Fitting a nanobody to a VapC family toxin

How do you grip a protein surface that is largely helical and crowded with charged and polar side chains? Water already serves those groups well, so a binder has to repay each one it buries, while finding enough nonpolar surface to rest on. That is the problem posed by our target, a type II toxin-antitoxin system VapC family toxin from Cytophagales. Every structure and outcome here is a model's prediction, untested by experiment.

Here is the target: MAAGYLSDTNTLIDYLSEKYPTQALEWLDGIYETEAAISVINQIEALGFNFENPEEEQKCLQFVDASVIYPLDDEVVSRTIQLRKQVKIKLPDAIVAATALVHDLQLISRNTADFNKISGLVVINPYELPQS

And here is our starting binder, a nanobody: QVQLAESGGGLVQAGGSLRLSCAASGRTLSDGYSGWFRQAPGKERDFVAGIIGEDDITYYADSVKGRFTITRDNYKNTLYLQMDSLKPEDTAVYYCKGSPGKNWFNRRNYVWGQGTLVTVSS

Here is the predicted structure of the unmutated complex.
């Protein structure tokens, strides 16, 4: 089975604001045509973000409404605790990483430096996708 | 697939009114997003007004609030923009945008019309 994807907050914002190169936007279009998935942390951060453009704000509301939202349940809590004992990582990032690990998801994030420390976590930065 | 055609643009004196229409063909926009944007010469395309979902939730740019009204006729599959109390700074090419369906945020669903020119003279 192909693994699914989990998008962090910056991925959501950059996609909706169309900041990625065309090739990355097309890749994400395909992923989000099927299903977008985020953690509850990403829901909070995204809906708390101040978009300059009212249309982008409404796109964000719809993106979140259409997304699968993974809760901070007992399994994610336990994995987050484990991760924070193993690596130095901020609590919100640890929750996102733990969510991806618990649900066997590939994490889409531009913040690879913090996440690459985590064994077993596949991180994909859309800014660094192979061209062509 | 959706195609959009704007009409109703023209020349009007400041303080006057115009009604823009955007006829959609093909897929309905009733469960998605429909909106108006405008582009003045040398500027980026700016949001004007939008209408979302089956509840017809509307929202406006601050610069047009109270003067412009967006509506959607689902039987005719047509979007309207009533523009009242027009000012010279409202001069622009006005574009209709549609994005049908629940995933209207996805760029693959975006459709734009060709534009209609509105000129507001002093």
């Amino acid at each position: 089975m192909a693994a699914g994807y989990l998008s962090d907050t910056n991925t959501l914002i950059d996609y909706l604001s169309e900041k990625y190169p065309t090739q990355a936007l097309e890749w994400l279009d395909g992923i989000y045509e099927t299903e977008a998935a985020i953690s509850v942390i990403n829901q909070i951060e995204a809906l708390g973000f101040n978009f300059e453009n009212p249309e982008e704000e409404q796109k964000c509301l719809q993106f979140v409404d259409a997304s699968v939202i993974y809760p901070l349940d007992d399994e994610v809590v336990s994995r987050t605790i484990q991760l924070r004992k193993q690596v130095k990582i901020k609590l919100p990032d640890a929750i996102v990483a733990a969510t991806a690990l618990v649900h066997d998801l590939q994490l889409i994030s531009r913040n690879t430096a913090d996440f690459n420390k985590i064994s077993g976590l596949v991180v994909i930065n859309p800014y660094e996708l192979p061209q062509s | 697939q959706v195609q959009l055609a704007e009409s109703g643009g023209g020349l009007v004196q400041a303080g006057g009114s115009l009604r823009l229409s955007c006829a959609a063909s093909g897929r309905t926009l009733s469960d998605g997003y429909s909106g108006w944007f405008r582009q003045a010469p040398g500027k980026e395309r700016d949001f004007v007004a939008g209408i979302i979902g089956e509840d017809d939730i509307t929202y406006y740019a601050d610069s047009v609030k109270g003067r412009f009204t967006i509506t959607r006729d689902n039987y005719k599959n047509t979007l309207y923009l009533q523009m009242d109390s027009l000012k010279p700074e409202d001069t622009a090419v006005y574009y209709c945008k549609g994005s049908p369906g629940k995933n209207w945020f996805n760029r693959r669903n975006y459709v734009w019309g060709q534009g209609t020119l509105v000129t507001v003279s002093s």

Residues are numbered sequentially along each chain, without an antibody numbering scheme. Each mutant is built on the best design so far and compared with it.

We begin with I52F and N103W together. The binder's Ile52, in CDR2, grazes the target's Gln58, while Asn103, in CDR3, brushes the target's Tyr32, Glu33 and Ala66. Once both are in the sequence, predicted affinity is lower. No reliable pose emerges. The larger rings may not fit, but we cannot separate their effects.

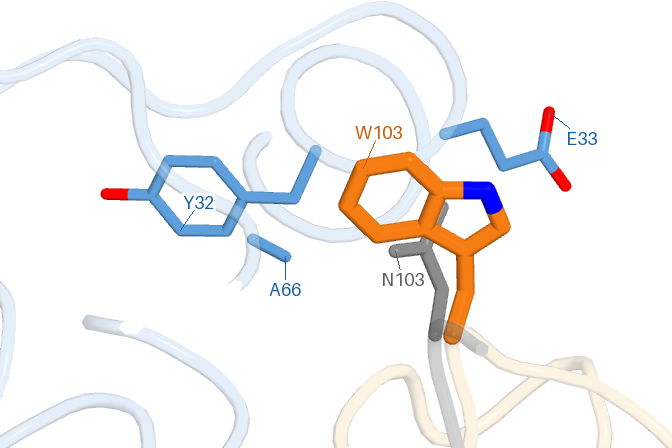
N103W near the target's Tyr32, Glu33 and Ala66, with the old side chain gray, the new one orange and target residues blue. In every panel, a dashed line is a polar contact in that particular model; some don't hold up in repeat predictions, and the text doesn't count them.

Take N103W alone, replacing that same light touch on the target's Tyr32, Glu33 and Ala66. If it is made, the binder is expected to bind worse. Again the pose is uncertain, so this change is harmful by itself. A lightly contacting residue need not have spare room around it.

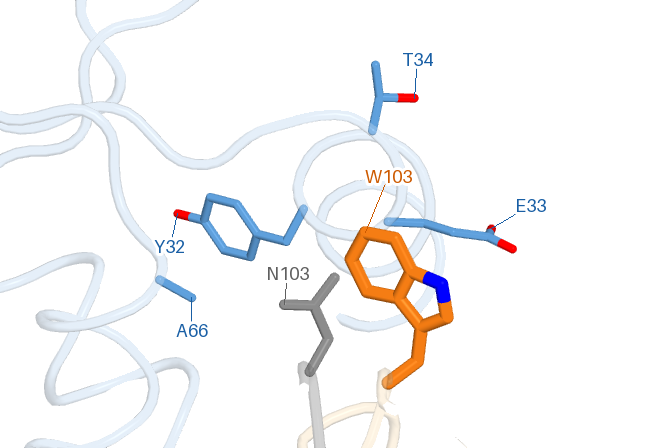
N103W near the target's Tyr32, Glu33, Thr34 and Ala66.

Next come Y59Q and Y110D. The binder's Tyr59, in CDR2, rests on the target's Pro54 and Gln58, and Tyr110, in CDR3, hydrogen-bonds to the target's Lys59. With this pair, modelled binding gets better, and we keep both. The binder's Gln59 retains the old packing, while Asp110 sits near the target's like-charged Glu18. Nearby, the binder's Phe105 trades the target's Leu16 for Tyr32. These contacts do not clearly explain the gain, and neither change can claim it alone.

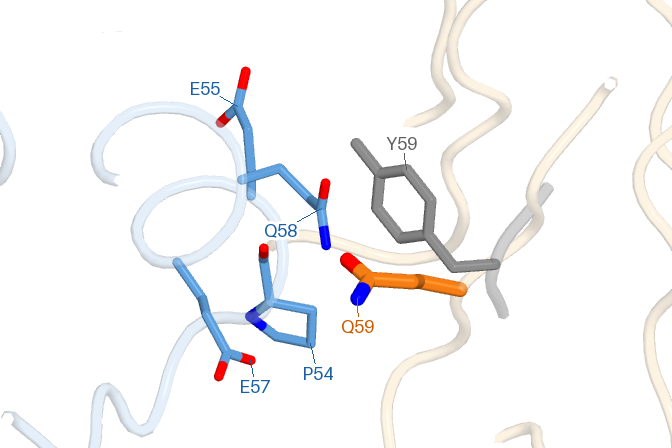
Y59Q beside the target's Pro54, Glu55, Glu57 and Gln58.

Y33D replaces a CDR1 tyrosine that lies against the target's Glu55. Once it is in place, computed affinity is far lower. The model cannot settle on a pose. Presumably, losing the ring and putting one carboxylate beside another are both costly.

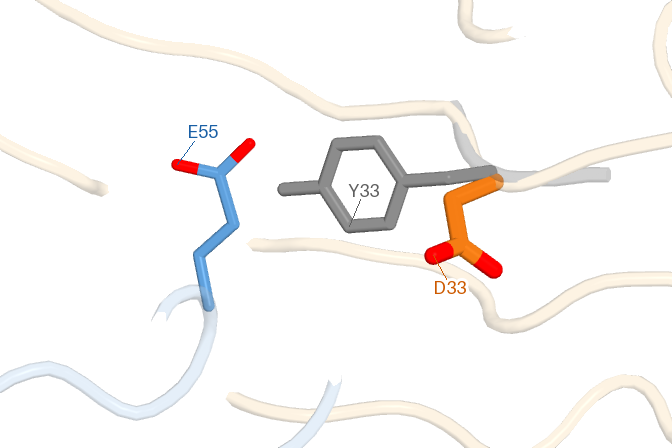
Y33D near the target's Glu55, with the mutant laid onto the earlier design's pose.

Now consider W104Y, in CDR3. The tryptophan packs against the target's Gln58, Lys59 and Gln62, with a backbone hydrogen bond to Gln62. If we make the change, the binder is predicted to bind far better, and we carry it forward. Tyrosine preserves those contacts and adds a hydrogen bond to Gln58. The binder's Tyr33 now reaches Gln58 too, and its Ser99 bonds to the target's Lys59. A slimmer ring with a hydroxyl tip probably suits this polar stretch of helix.

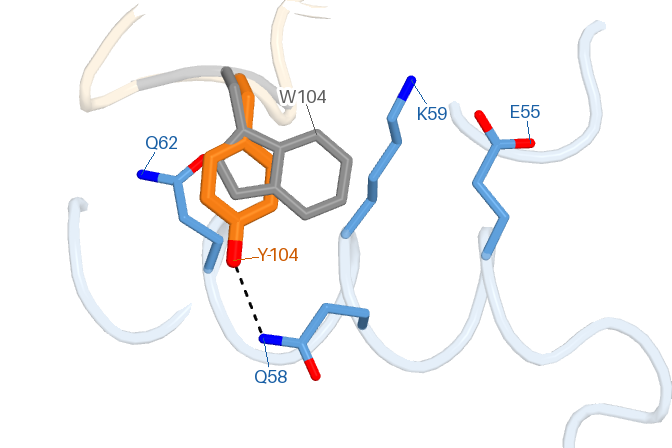
W104Y among the target's Glu55, Gln58, Lys59 and Gln62.

The next mutant combines N103S and Y104K. By now the binder's Asn103 hydrogen-bonds to the target's Gln62, and Tyr104 lies across Gln58, Lys59 and Gln62. Here, predicted binding gets far worse, with no dependable pose. Serine may be too short, and lysine gives up the ring while bringing positive charge toward the target's Lys59. Either could be responsible.

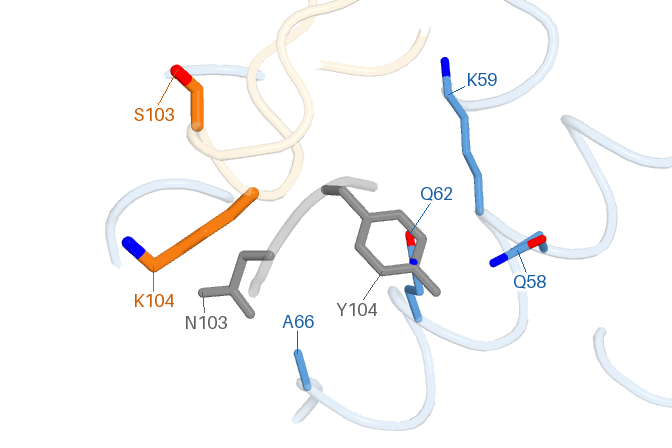
Y104K and N103S near the target's Gln58, Lys59, Gln62 and Ala66.

N106I replaces a CDR3 asparagine that hydrogen-bonds to the backbone of the target's Asp29. Once isoleucine is in the sequence, expected affinity is higher, so it stays. It packs against the target's Tyr32 and Glu33. Covering an aromatic ring and the carbon stem of a glutamate seems to be worth more than the exposed hydrogen bond it gives up.

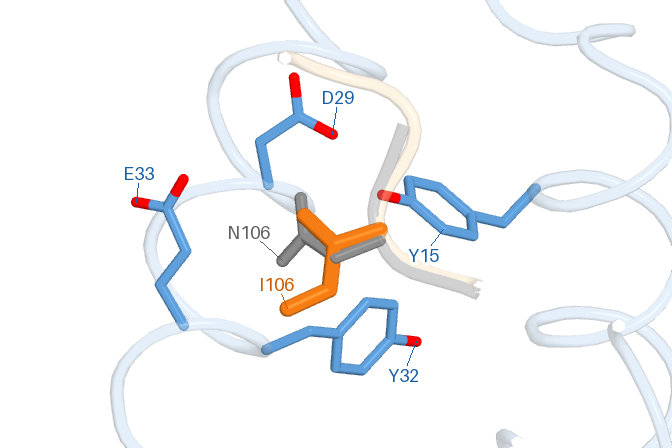
N106I beside the target's Tyr15, Asp29, Tyr32 and Glu33.

What about K102I? This CDR3 lysine hydrogen-bonds to the target's Gln62 through its backbone. If the change is made, the binder is modelled to bind far worse. Isoleucine makes no lasting contact, and the binder shifts position. Perhaps its branching disturbs the loop, since even a backbone contact depends on the shapes a side chain allows.

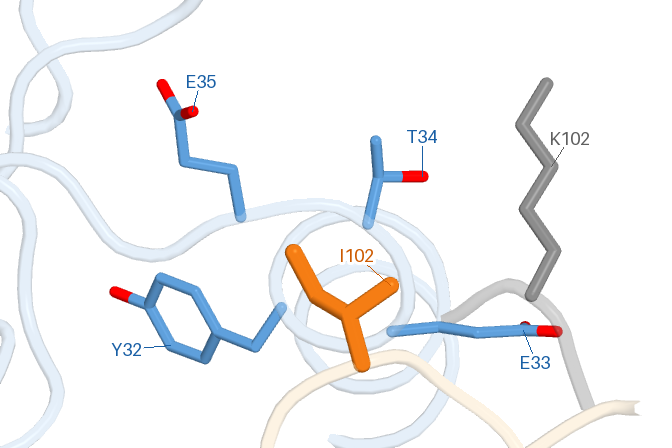
K102I near the target's Tyr32, Glu33, Thr34 and Glu35, with the old binder laid onto the new pose.

We turn to I52N, where the binder's isoleucine now packs against the target's Gln58. With asparagine there, computed binding gets far worse. The new side chain has no consistent partner, and the binder's Tyr104 loses both its packing and its hydrogen bond with Gln58. Isoleucine may help hold that glutamine where the tyrosine can use it.

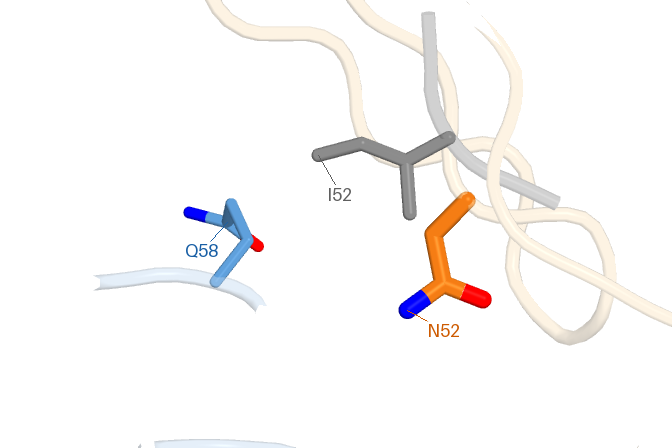
I52N near the target's Gln58.

Y104H exchanges the ring that spans the target's Gln58, Lys59 and Gln62 and bonds to Gln58. Once it is in, predicted affinity is far lower. Histidine makes only a backbone hydrogen bond to Lys59, and the binder's Asn103 and Phe105 lose their bonds to Gln62. Being aromatic is apparently not enough, and this ring probably lacks the reach.

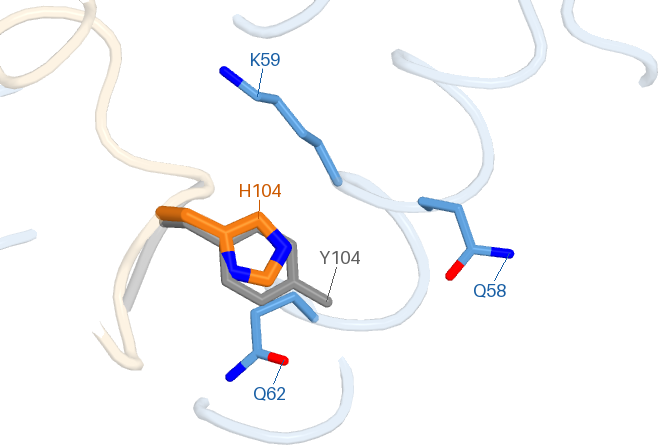
Y104H beside the target's Gln58, Lys59 and Gln62.

We meet Y33D again, now that the binder's tyrosine touches both Glu55 and Gln58 on the target. If it is made here, the binder is expected to bind far worse. Once more there is no trustworthy pose, suggesting that the gains elsewhere cannot offset an acid in place of this ring.

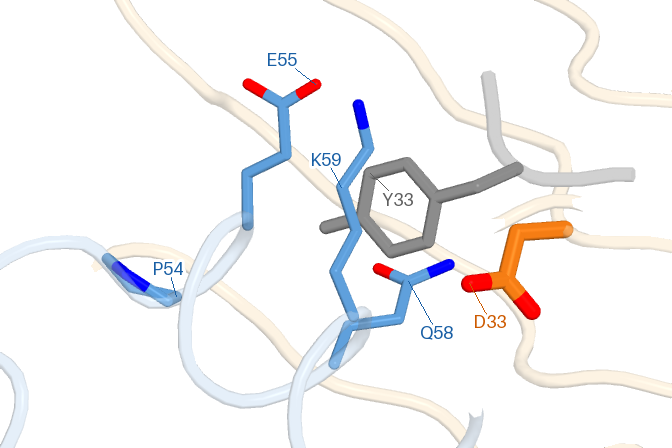
Y33D near the target's Pro54, Glu55, Gln58 and Lys59.

Next are Q59Y and I106L. The binder's Gln59 rests on the target's Pro54, and Ile106 on the target's Tyr32 and Glu33. With both changes, modelled binding gets far worse. Leucine keeps isoleucine's partners. The restored tyrosine packs against and bonds to the target's Gln58, while the binder's Tyr104 loses its bond to that residue and Tyr33 its packing. Competition for Gln58 is plausible, though leucine's different shape could also matter.

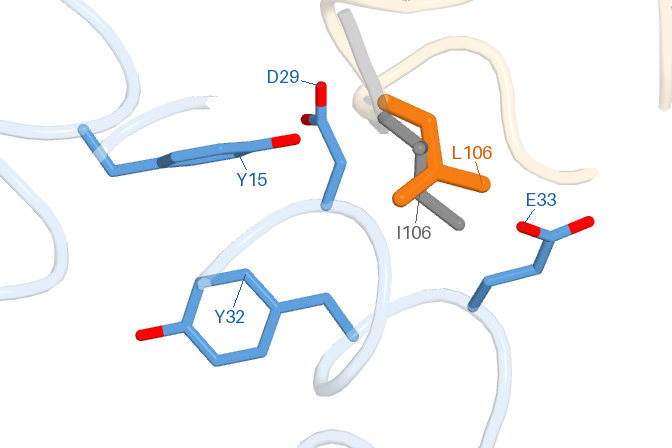
I106L beside the target's Tyr15, Asp29, Tyr32 and Glu33.

Y33V puts a small hydrocarbon where the binder's ring meets the target's Glu55 and Gln58. Once it is in the sequence, computed affinity is far lower. Valine only skims Glu55, and the binder's Tyr104 loses hold of Gln58. Valine is neutral, so this position seems to need size as well as a compatible charge.

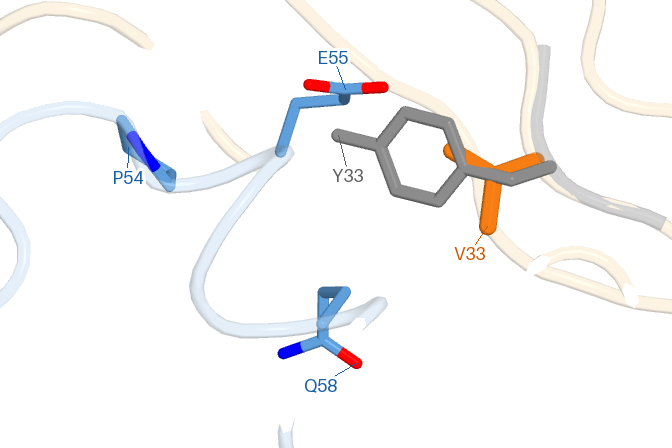
Y33V near the target's Pro54, Glu55 and Gln58.

Y104L places an aliphatic side chain where the binder's tyrosine covers the target's Gln58, Lys59 and Gln62. If it is made, the binder is predicted to bind far worse. Leucine packs against Gln62 and bonds to Lys59 through its backbone, but misses Gln58. The binder's Lys102 and Asn103 also lose their bonds to Gln62. Hydrophobic bulk seems a poor substitute for a long, flat ring.

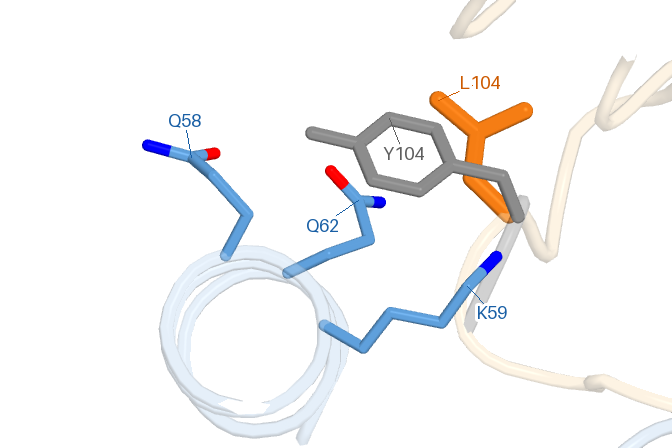
Y104L beside the target's Gln58, Lys59 and Gln62.

Now we pair Y33I with D110N. The binder's Tyr33 packs against the target's Glu55 and Gln58, while Asp110, still near the target's Glu18, by this stage forms a salt bridge with the target's Lys59. For this pair, expected binding gets worse. Isoleucine touches Glu55, Gln58 and Lys59, and asparagine hydrogen-bonds to Glu18 and Lys59. Those contacts look reasonable, so the cost may lie in the lost ring, the lost salt bridge or both.

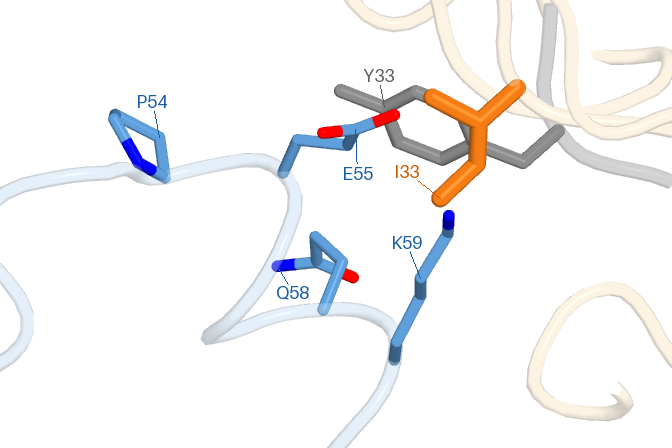
Y33I near the target's Pro54, Glu55, Gln58 and Lys59.

I52T keeps the branching of the binder's isoleucine, which leans on the target's Gln58, but is smaller and more polar. Once it is in place, predicted affinity is far lower. Threonine hardly reaches Gln58, with no other contact changes evident. Together with the asparagine result, this suggests that the position needs isoleucine's nonpolar bulk.

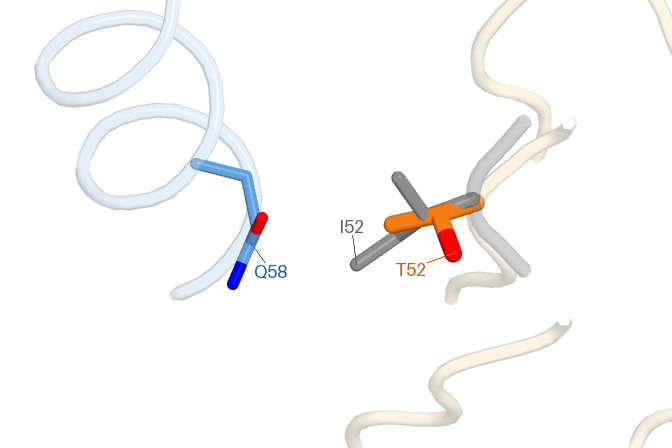
I52T near the target's Gln58.

Consider R107K with R108H, both in CDR3. The binder's Arg107 packs against the target's Tyr15, Glu18 and Leu25, with salt bridges to Glu18 and Asp29. Arg108 lies on the target's Asp29 and Glu33 and pairs with the charge of Glu33. If both are changed, the binder is modelled to bind worse. Lysine keeps the Glu18 bridge, loses the one to Asp29 and approaches the target's positive Lys59. Histidine offers Glu33 a hydrogen bond in place of a bridge. Weaker charge pairing is a likely cause, though we cannot divide the blame.

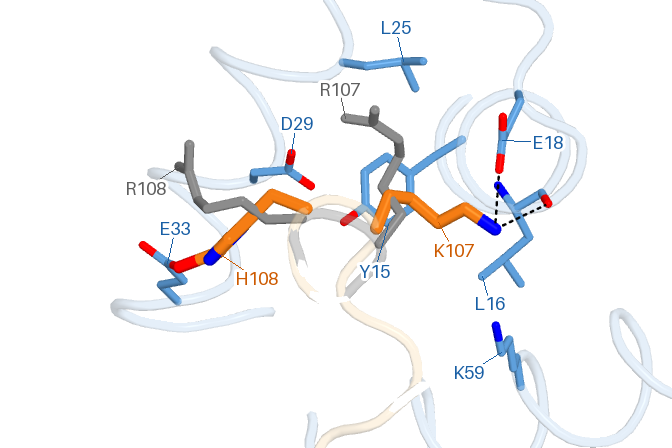
R107K and R108H among the target's Tyr15, Leu16, Glu18, Leu25, Asp29, Glu33 and Lys59.

S99N enlarges a CDR3 serine that hydrogen-bonds to the target's Lys59. With this change, computed binding gets worse. Asparagine only brushes the lysine, and the binder's Asn103 and Tyr104 lose hydrogen bonds to the target's Gln62, although new bonds form elsewhere. The larger side chain may nudge the loop out of place.

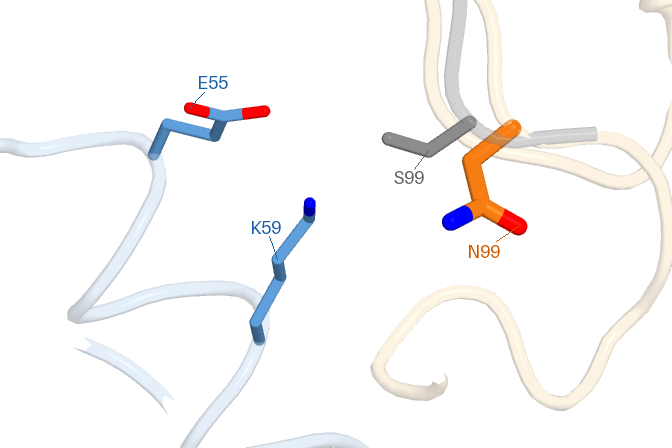
S99N near the target's Glu55 and Lys59.

The best design overall carries Y59Q, W104Y, N106I and Y110D. It is predicted to bind far better than the starting nanobody, with a confidently modelled interface.

Here is its sequence: QVQLAESGGGLVQAGGSLRLSCAASGRTLSDGYSGWFRQAPGKERDFVAGIIGEDDITQYADSVKGRFTITRDNYKNTLYLQMDSLKPEDTAVYYCKGSPGKNYFIRRNDVWGQGTLVTVSS

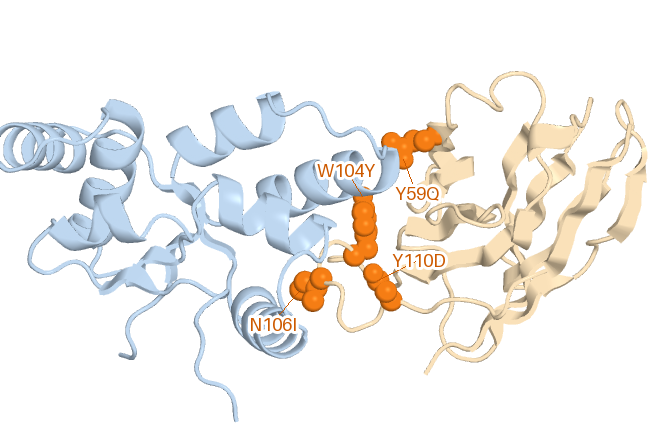
The whole final complex, with the target pale blue, the binder pale orange and the side chains that differ from the start as orange spheres.

So what does this target want? Along the helix bearing its Glu55, Gln58, Lys59 and Gln62, the predictions favor close packing with well-placed hydrogen bonds. On the binder, that means tyrosine at 104, tyrosine at 33 and isoleucine at 52, all converging on the target's Gln58. They also favor keeping the binder's Ser99, Lys102 and Asn103, which bond to that helix. The binder's Phe37, Phe47, Lys97 and Phe105 contact it too, but were never varied.

Against the target's Tyr32 and Glu33, the predictions favor a nonpolar isoleucine at binder position 106. For the target's acidic Glu18, Asp29 and Glu33, they favor arginines at 107 and 108, judged as a pair. The binder's Gln59 and Asp110 are likewise supported only in combination.

On the same predictions, avoid an acid or a small side chain at binder position 33, small polar residues at 52, histidine or leucine at 104, and added bulk at 99 or 103. Be wary, above all, of changes that loosen the binder's hold on the target's Gln58 and Gln62.